Antibody mutations against a bacterial AMP-binding enzyme

The target was a bacterial AMP-binding enzyme, possibly a single domain of it: MKIRGFRIELGEIEACLLAAPGVREAAVVARHGQLVGYVVADDEALLAPLRERLQAQLPDYMVPARLMRLERMPLTPNRKLDRKALPEPQLQVRVREHV

The starting antibody Fv, numbered sequentially along each chain, was: VH: EVQLQESGPSLVKPSQTLSLTCSVTGDSITSYLWSWIRKFPGNKLEYMGYITYRGYTRYHPSLKSRISITRDTSKNQYYLQLNSVTTEDTATYYCARNGDGYWGQGTSVTVSS VL: DIVLTQSPATLSVTPGDSVSLSCRASQSVGLNLHWYQQKSHESPRLLIKYASILNSGIPSRFSGSGSGTDFTLSINSVETEDFGMYFCQQDLSKAWTFGGGTKLEIK

Modelled complex:
């Protein structure tokens, strides 16, 4: 798939996540022109070291903007990943206004 | 409880292909990442490569011209093929589920004439 | 490749002693450093992940600390079942590497 003119193999990003201890499943999708990673993992504390390994192993354009932990992956009736059913990450726009 | 068991020949001649099977029981190989690791004489450990539950593979760069990791989800097995072996490939070979650190018992393979 | 240097190579102790094993990385691995134990006639098992997180089922006498380049595995009050080899392993880079190991043996 292409994002911002770059060809991106989502499977390479998913494999990098899956290789980390405590990660059981992973999926990466494109949403709103940004990559979002989802993991089924033991603990939310794993997200920071996961981001470190993504940054160390992948070019900048392949590093997901957001990582989310799920309890389980959503499946279609055919027991395949239902990418459309993945939760929307909250796209935080930091709002600190001078009032 | 997940269990992994390596099987294959204990003796392989130089220039031949080493083929090993990892049989998995107690869980399905349709999740996690599944790897092959070897331990050389002298206790040096080396990751050889892995296959994800979606079938994506990655290999150690020093092996990528000779290695293949495949799977058969219907048999709940995954496989190592190492081509053109030399005596330097003599090691104990382990299969392992990455993520929670379950390893098989290991199988000793000697490459010798 | 990132080299992991373990020291000491051998550590001789009496059951009940508390010990620390060192692992030093040739460049920073952040928190992506894990510890394995291998007893005689057994396969390796994961003890500590991400420098300090105890893996499920591992006794609380094991603990880990460190980040970046300097890491320590500590065993509070060594038991006879703890003797064996201990390896650190990094997976920050694409080329995963293990340390050379520390042998924990009875004095």

Every structure and verdict here came from prediction, and no affinity was measured.

The first candidate combined heavy Y56→P with light Y50→V and S93→V. Heavy Y56 lay against target G11, E12 and A15. Light Y50, in CDR-L2, covered target P21, L46 and P49 and hydrogen-bonded to the P21 backbone, while light S93 made a backbone hydrogen bond to target Q57. Per the model, the trio probably impaired recognition, and it was dropped. Both hydrogen bonds and much of the packing disappeared, so no single mutation could be blamed.

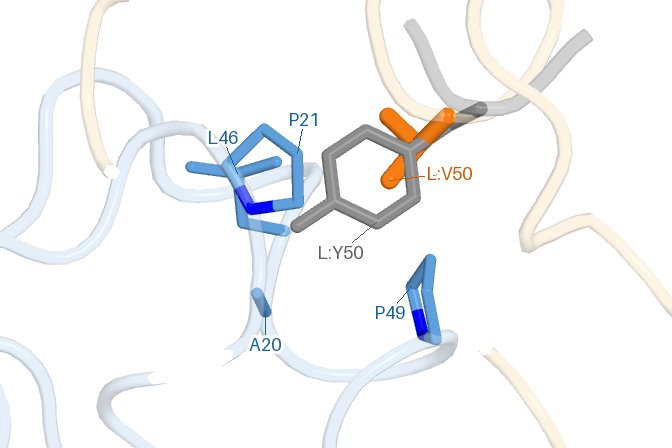
Light Y50→V beside target A20, P21, L46 and P49, with the old side chain gray, the new one orange and target residues blue. Here and below, any dashes link polar atoms that lie close in one sampled model; the description keeps to bonds found in a majority of the models.

Next came heavy Y32→G in CDR-H1, where the tyrosine rested on target R24 and shared a backbone hydrogen bond with it. This was likely an improvement, and it became the best design so far. Glycine made no lasting contact, and heavy T52 and Y53 lost contacts too, so the interface offered no explanation for the gain.

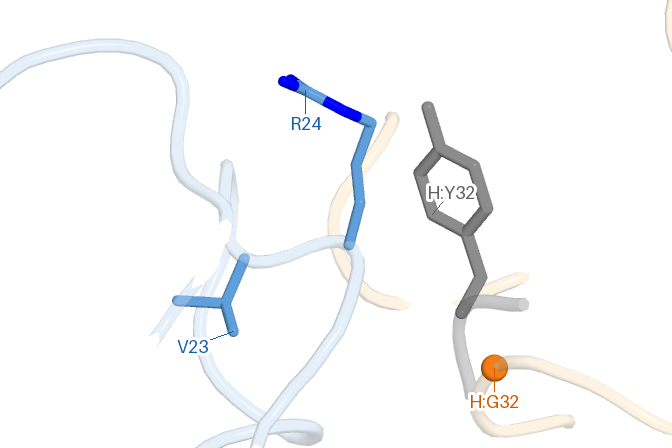
Heavy Y32→G with target V23 and R24.

Light G30→E changed a CDR-L1 glycine that only grazed target E52. Predicted affinity was lower than for the best design so far, and glycine stayed. The glutamate pressed against E52, suggesting repulsion between the two negative charges.

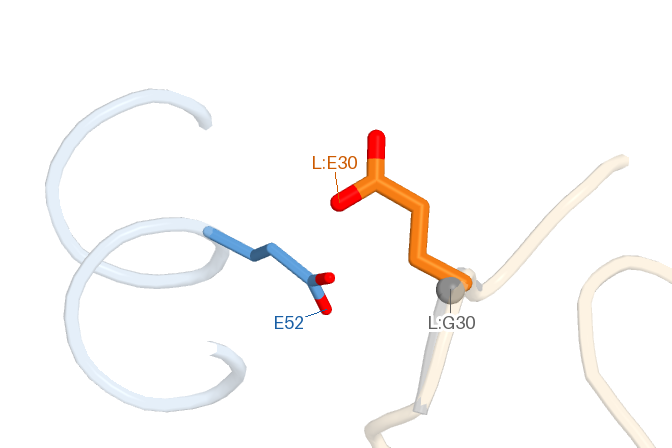
Light G30→E with target E52.

Heavy N98→V replaced a CDR-H3 asparagine that by then scarcely reached target A19. It made for a better predicted binder and was kept. Valine settled against A19, although heavy G99 lost its backbone hydrogen bond to target G22. A compact nonpolar side chain plausibly suited the alanine's methyl group better than a poorly paired amide.

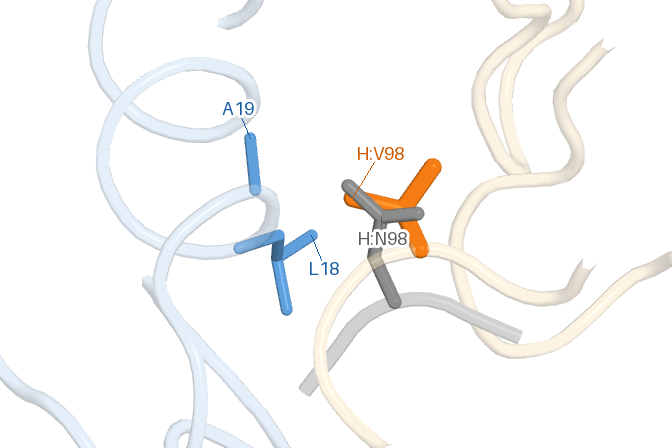
Heavy N98→V with target L18 and A19.

Light Y50→R returned to the tyrosine spanning target P21, L46 and P49. Per the model, it probably impaired recognition severely, and it was rejected. Arginine touched P21 but lost the other packing and the backbone hydrogen bond, and several heavy-chain contacts shifted. A flexible, charged side chain seemed a poor substitute for a flat ring on this hydrophobic patch.

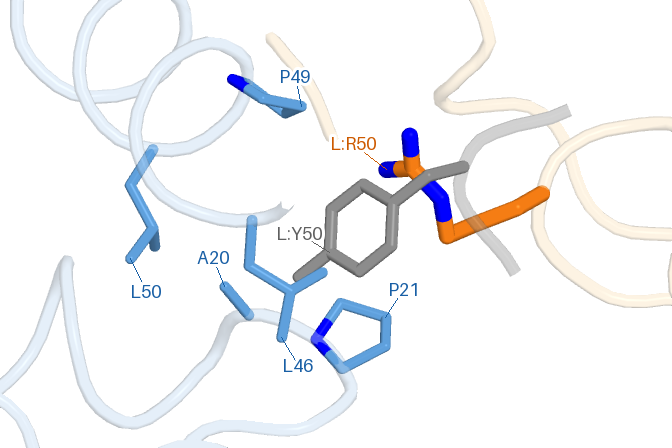
Light Y50→R with target A20, P21, L46, P49 and L50.

Heavy Y53→S removed a CDR-H2 ring that leaned on target L18 and hydrogen-bonded to target E14. It was likely a wash, so tyrosine remained. Serine held neither contact, which suggested that they contributed little.

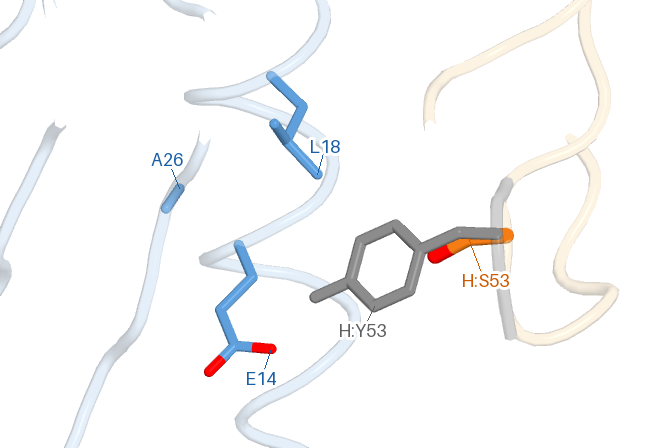
Heavy Y53→S with target E14, L18 and A26.

Heavy L33→A shortened a CDR-H1 leucine lying against A15, L18 and A19 on a target helix. Predicted affinity was similar, and the best design so far stood. Alanine only brushed L18 and A19, while heavy R58 gained a hydrogen bond to target Q57. The leucine's bulk appeared dispensable.

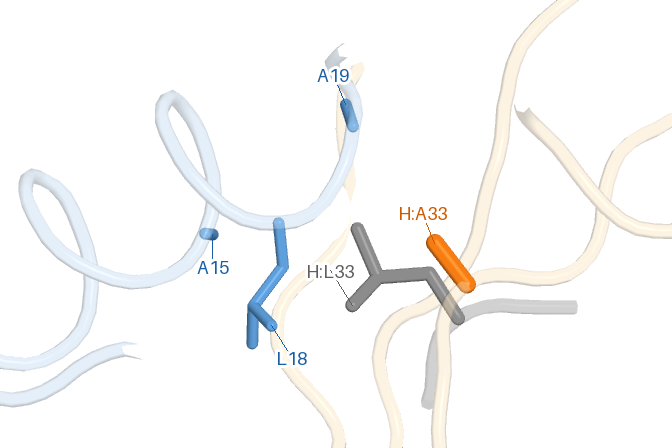
Heavy L33→A with target A15, L18 and A19.

Another candidate joined heavy G99→S with light N55→Q and D91→T. Heavy G99 skimmed target A19 through G22, and light N55 had no stable partner. Light D91, in CDR-L3, formed a salt bridge with target R53 and backbone hydrogen bonds to R53 and Q57. Together they made for a better predicted binder, and all were carried forward.

Heavy S99 restored the backbone hydrogen bond to target G22, and light Q55 grazed target D42. Light T91 gave up the aspartate's interactions and joined heavy V98 against target A20, while light N32 bonded to target R53 and light L46 met target P21. A closer fit around the target's A20 to G22 loop may have helped, but no mutation was tested alone.

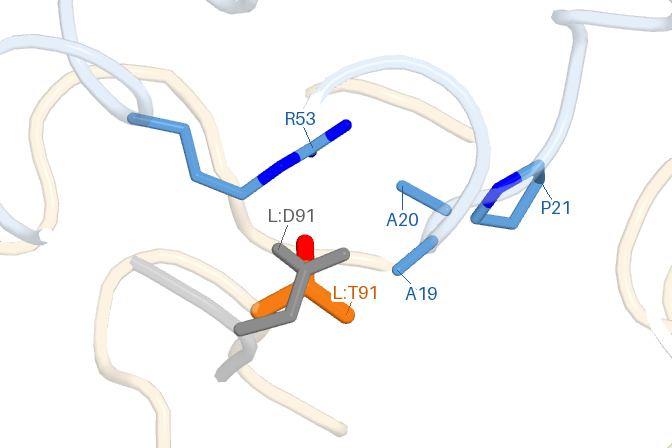
Light D91→T with target A19, A20, P21 and R53.

Heavy R58→I replaced the CDR-H2 arginine that formed a salt bridge with target E12. Per the model, this probably left recognition intact, and it was not adopted. Isoleucine found no partner, but light K94 paired with E12, perhaps making up for the loss.

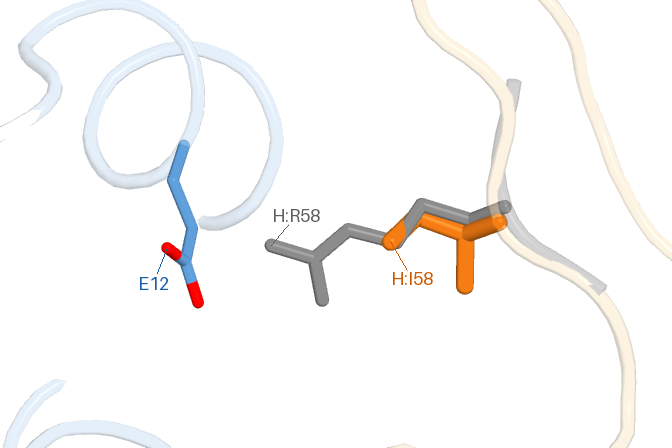
Heavy R58→I with target E12.

Heavy Y50→K altered a CDR-H2 tyrosine resting on target A19. It was likely a wash, and tyrosine stayed. Lysine also reached A19, presumably through its hydrocarbon stem, and a few contacts formed elsewhere. This position did not seem to need a ring.

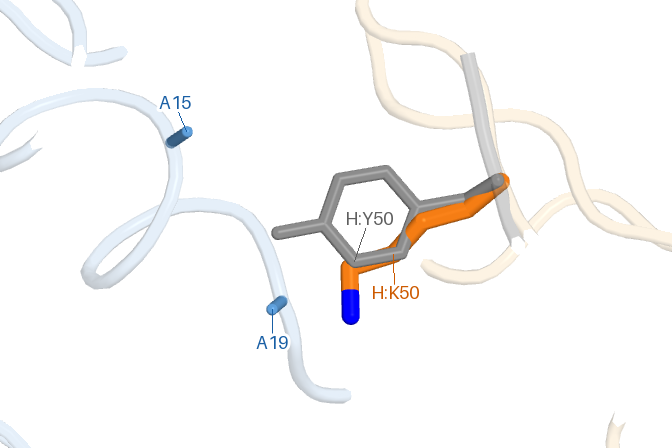
Heavy Y50→K with target A15 and A19.

Light Y50→W, I53→V and T91→I were then tried together. The tyrosine held its patch on target P21, L46 and P49, the isoleucine skimmed target A45 and L46, and the threonine sat on target A20. Predicted affinity was far lower, and the set was discarded.

Tryptophan kept the hydrogen bond to P21 and packed against target A20, L46, P49 and L50. Light V53 lost touch, and light I91 added contacts with target R53. However, light L31 and N32 lost their hydrogen bonds to target E52, and N32 came off target P49. The larger side chains may have displaced CDR-L1, though their individual effects were unresolved.

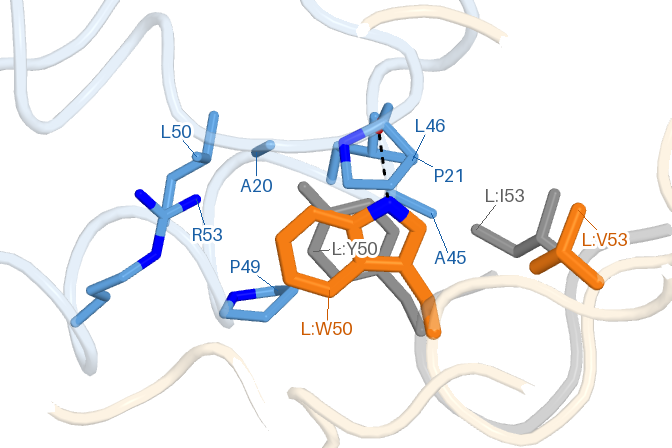
Light Y50→W and I53→V with target A20, P21, A45, L46, P49, L50 and R53.

Light G30→T revisited the glycine at the edge of target E52. It made for an essentially unchanged predicted binder and was set aside. Threonine lay against E52, consistent with charge having been the trouble with glutamate. Light L31 and N32 again lost their bonds to E52, so that loss alone probably did not explain the preceding candidate's steep drop.

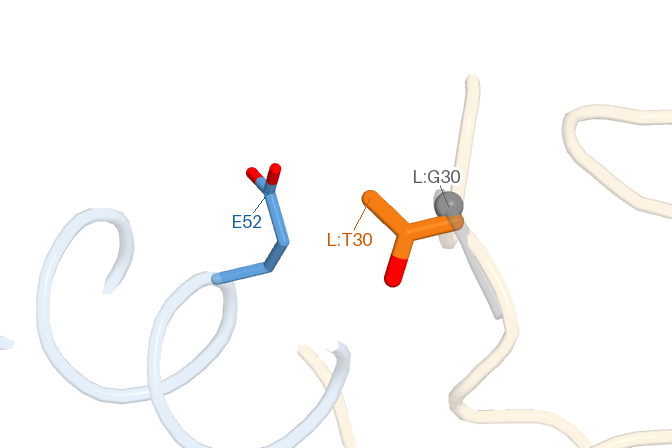
Light G30→T with target E52.

Heavy T52→V exchanged a hydroxyl for a methyl group in CDR-H2, where threonine was only just touching target A15. Per the model, recognition was probably unaffected, and threonine remained. Valine merely grazed target A15 and L18, apparently too loosely to matter.

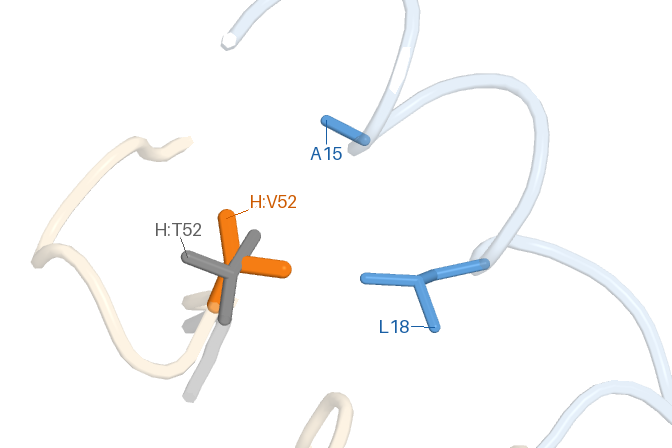
Heavy T52→V with target A15 and L18.

Heavy L33→A and V98→H were combined with light T91→D. The leucine contacted target L18 and A19, the valine A19 and A20, and the threonine A20. The combination was likely a wash and was not kept. Alanine retained L18, histidine packed on A19 and hydrogen-bonded to its backbone, and aspartate recovered the salt bridge to target R53. Polar interactions may have offset the lost packing on A20.

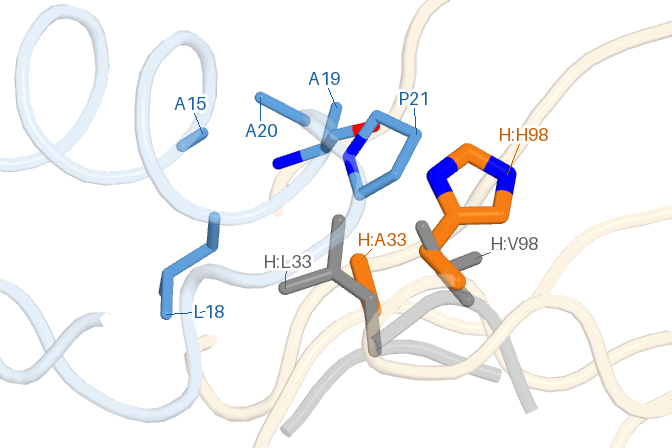
Heavy V98→H and L33→A with target A15, L18, A19, A20 and P21.

Heavy L33→I moved the branch point of the side chain facing target L18 and A19. Predicted affinity was similar, so leucine stayed. Isoleucine kept both contacts while the light chain rearranged around target R53. As with alanine, the exact nonpolar shape seemed unimportant.

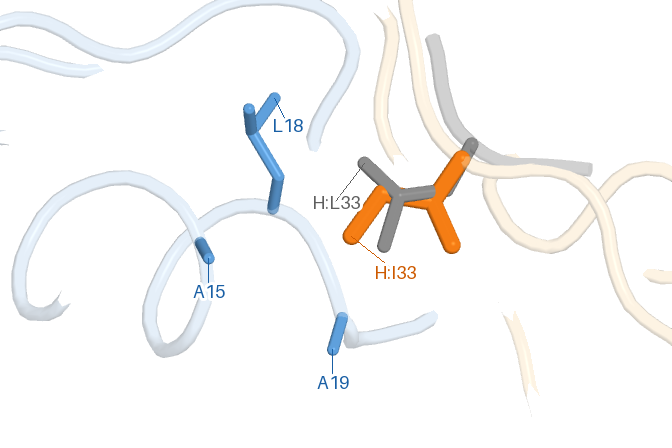
Heavy L33→I with target A15, L18 and A19.

Heavy L33→A was also tried with heavy R54→S and light W96→S. The leucine touched target L18 and A19, and the CDR-L3 tryptophan touched A19. The CDR-H2 arginine formed a salt bridge with target E14 but sat near the positive target R83. This set made for a better predicted binder and was adopted.

Alanine kept L18, and neither serine held a contact. Heavy Y56 gained packing on target E12 and A15, and light T91 reached target P21, while light L46 and K49 left it. Relief of charge repulsion or of crowding could have helped. L33→A alone had been neutral in an earlier background, but the credit could not be assigned.

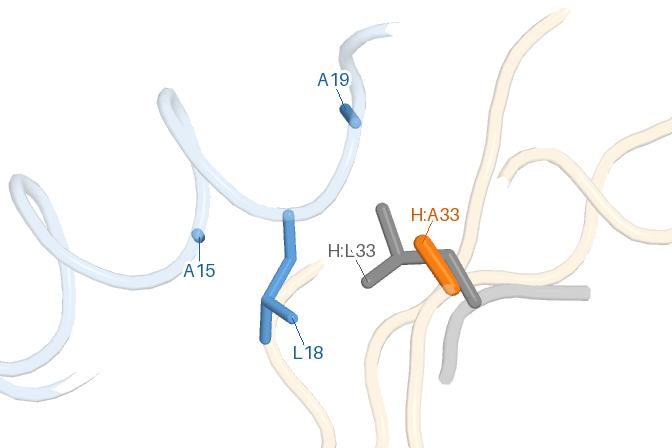
Heavy L33→A with target A15, L18 and A19.

That candidate was the best overall, predicted to be far better than the start and to have a confidently modelled interface. It carried heavy Y32→G, L33→A, R54→S, N98→V and G99→S, plus light N55→Q, D91→T and W96→S.

Its sequence was: VH: EVQLQESGPSLVKPSQTLSLTCSVTGDSITSGAWSWIRKFPGNKLEYMGYITYSGYTRYHPSLKSRISITRDTSKNQYYLQLNSVTTEDTATYYCARVSDGYWGQGTSVTVSS VL: DIVLTQSPATLSVTPGDSVSLSCRASQSVGLNLHWYQQKSHESPRLLIKYASILQSGIPSRFSGSGSGTDFTLSINSVETEDFGMYFCQQTLSKASTFGGGTKLEIK

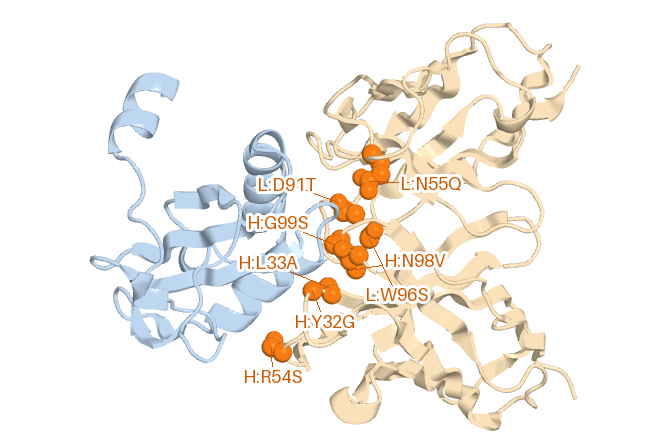
The final complex, with the target pale blue, the binder pale orange and side chains that differ from the start as orange spheres.

For this target, the predictions favored a close fit around the A19 to G22 turn and the nearby L46 and P49 patch. The clearest preference was tyrosine at light 50, offering a ring to the patch and a hydrogen bond to the target P21 backbone. Every candidate that replaced it fared worse, although only arginine was tested alone. At heavy 98, valine against target A19 beat asparagine. The best design also placed small polar residues at heavy 99 and light 91 beside the turn, while light L31, N32, L92 and S93 held the target's P49 to Q57 stretch, largely through hydrogen bonds involving backbone atoms.

The predictions favored glycine over tyrosine at heavy 32 and tolerated substitutions at heavy 33, 50, 52, 53 and 58. Salt bridges to target E12, E14 and R53 each proved expendable in at least one modelled candidate. The things to avoid were a negative charge at light 30 beside target E52, arginine at light 50, and, less certainly, added bulk at light 50 and 91 together.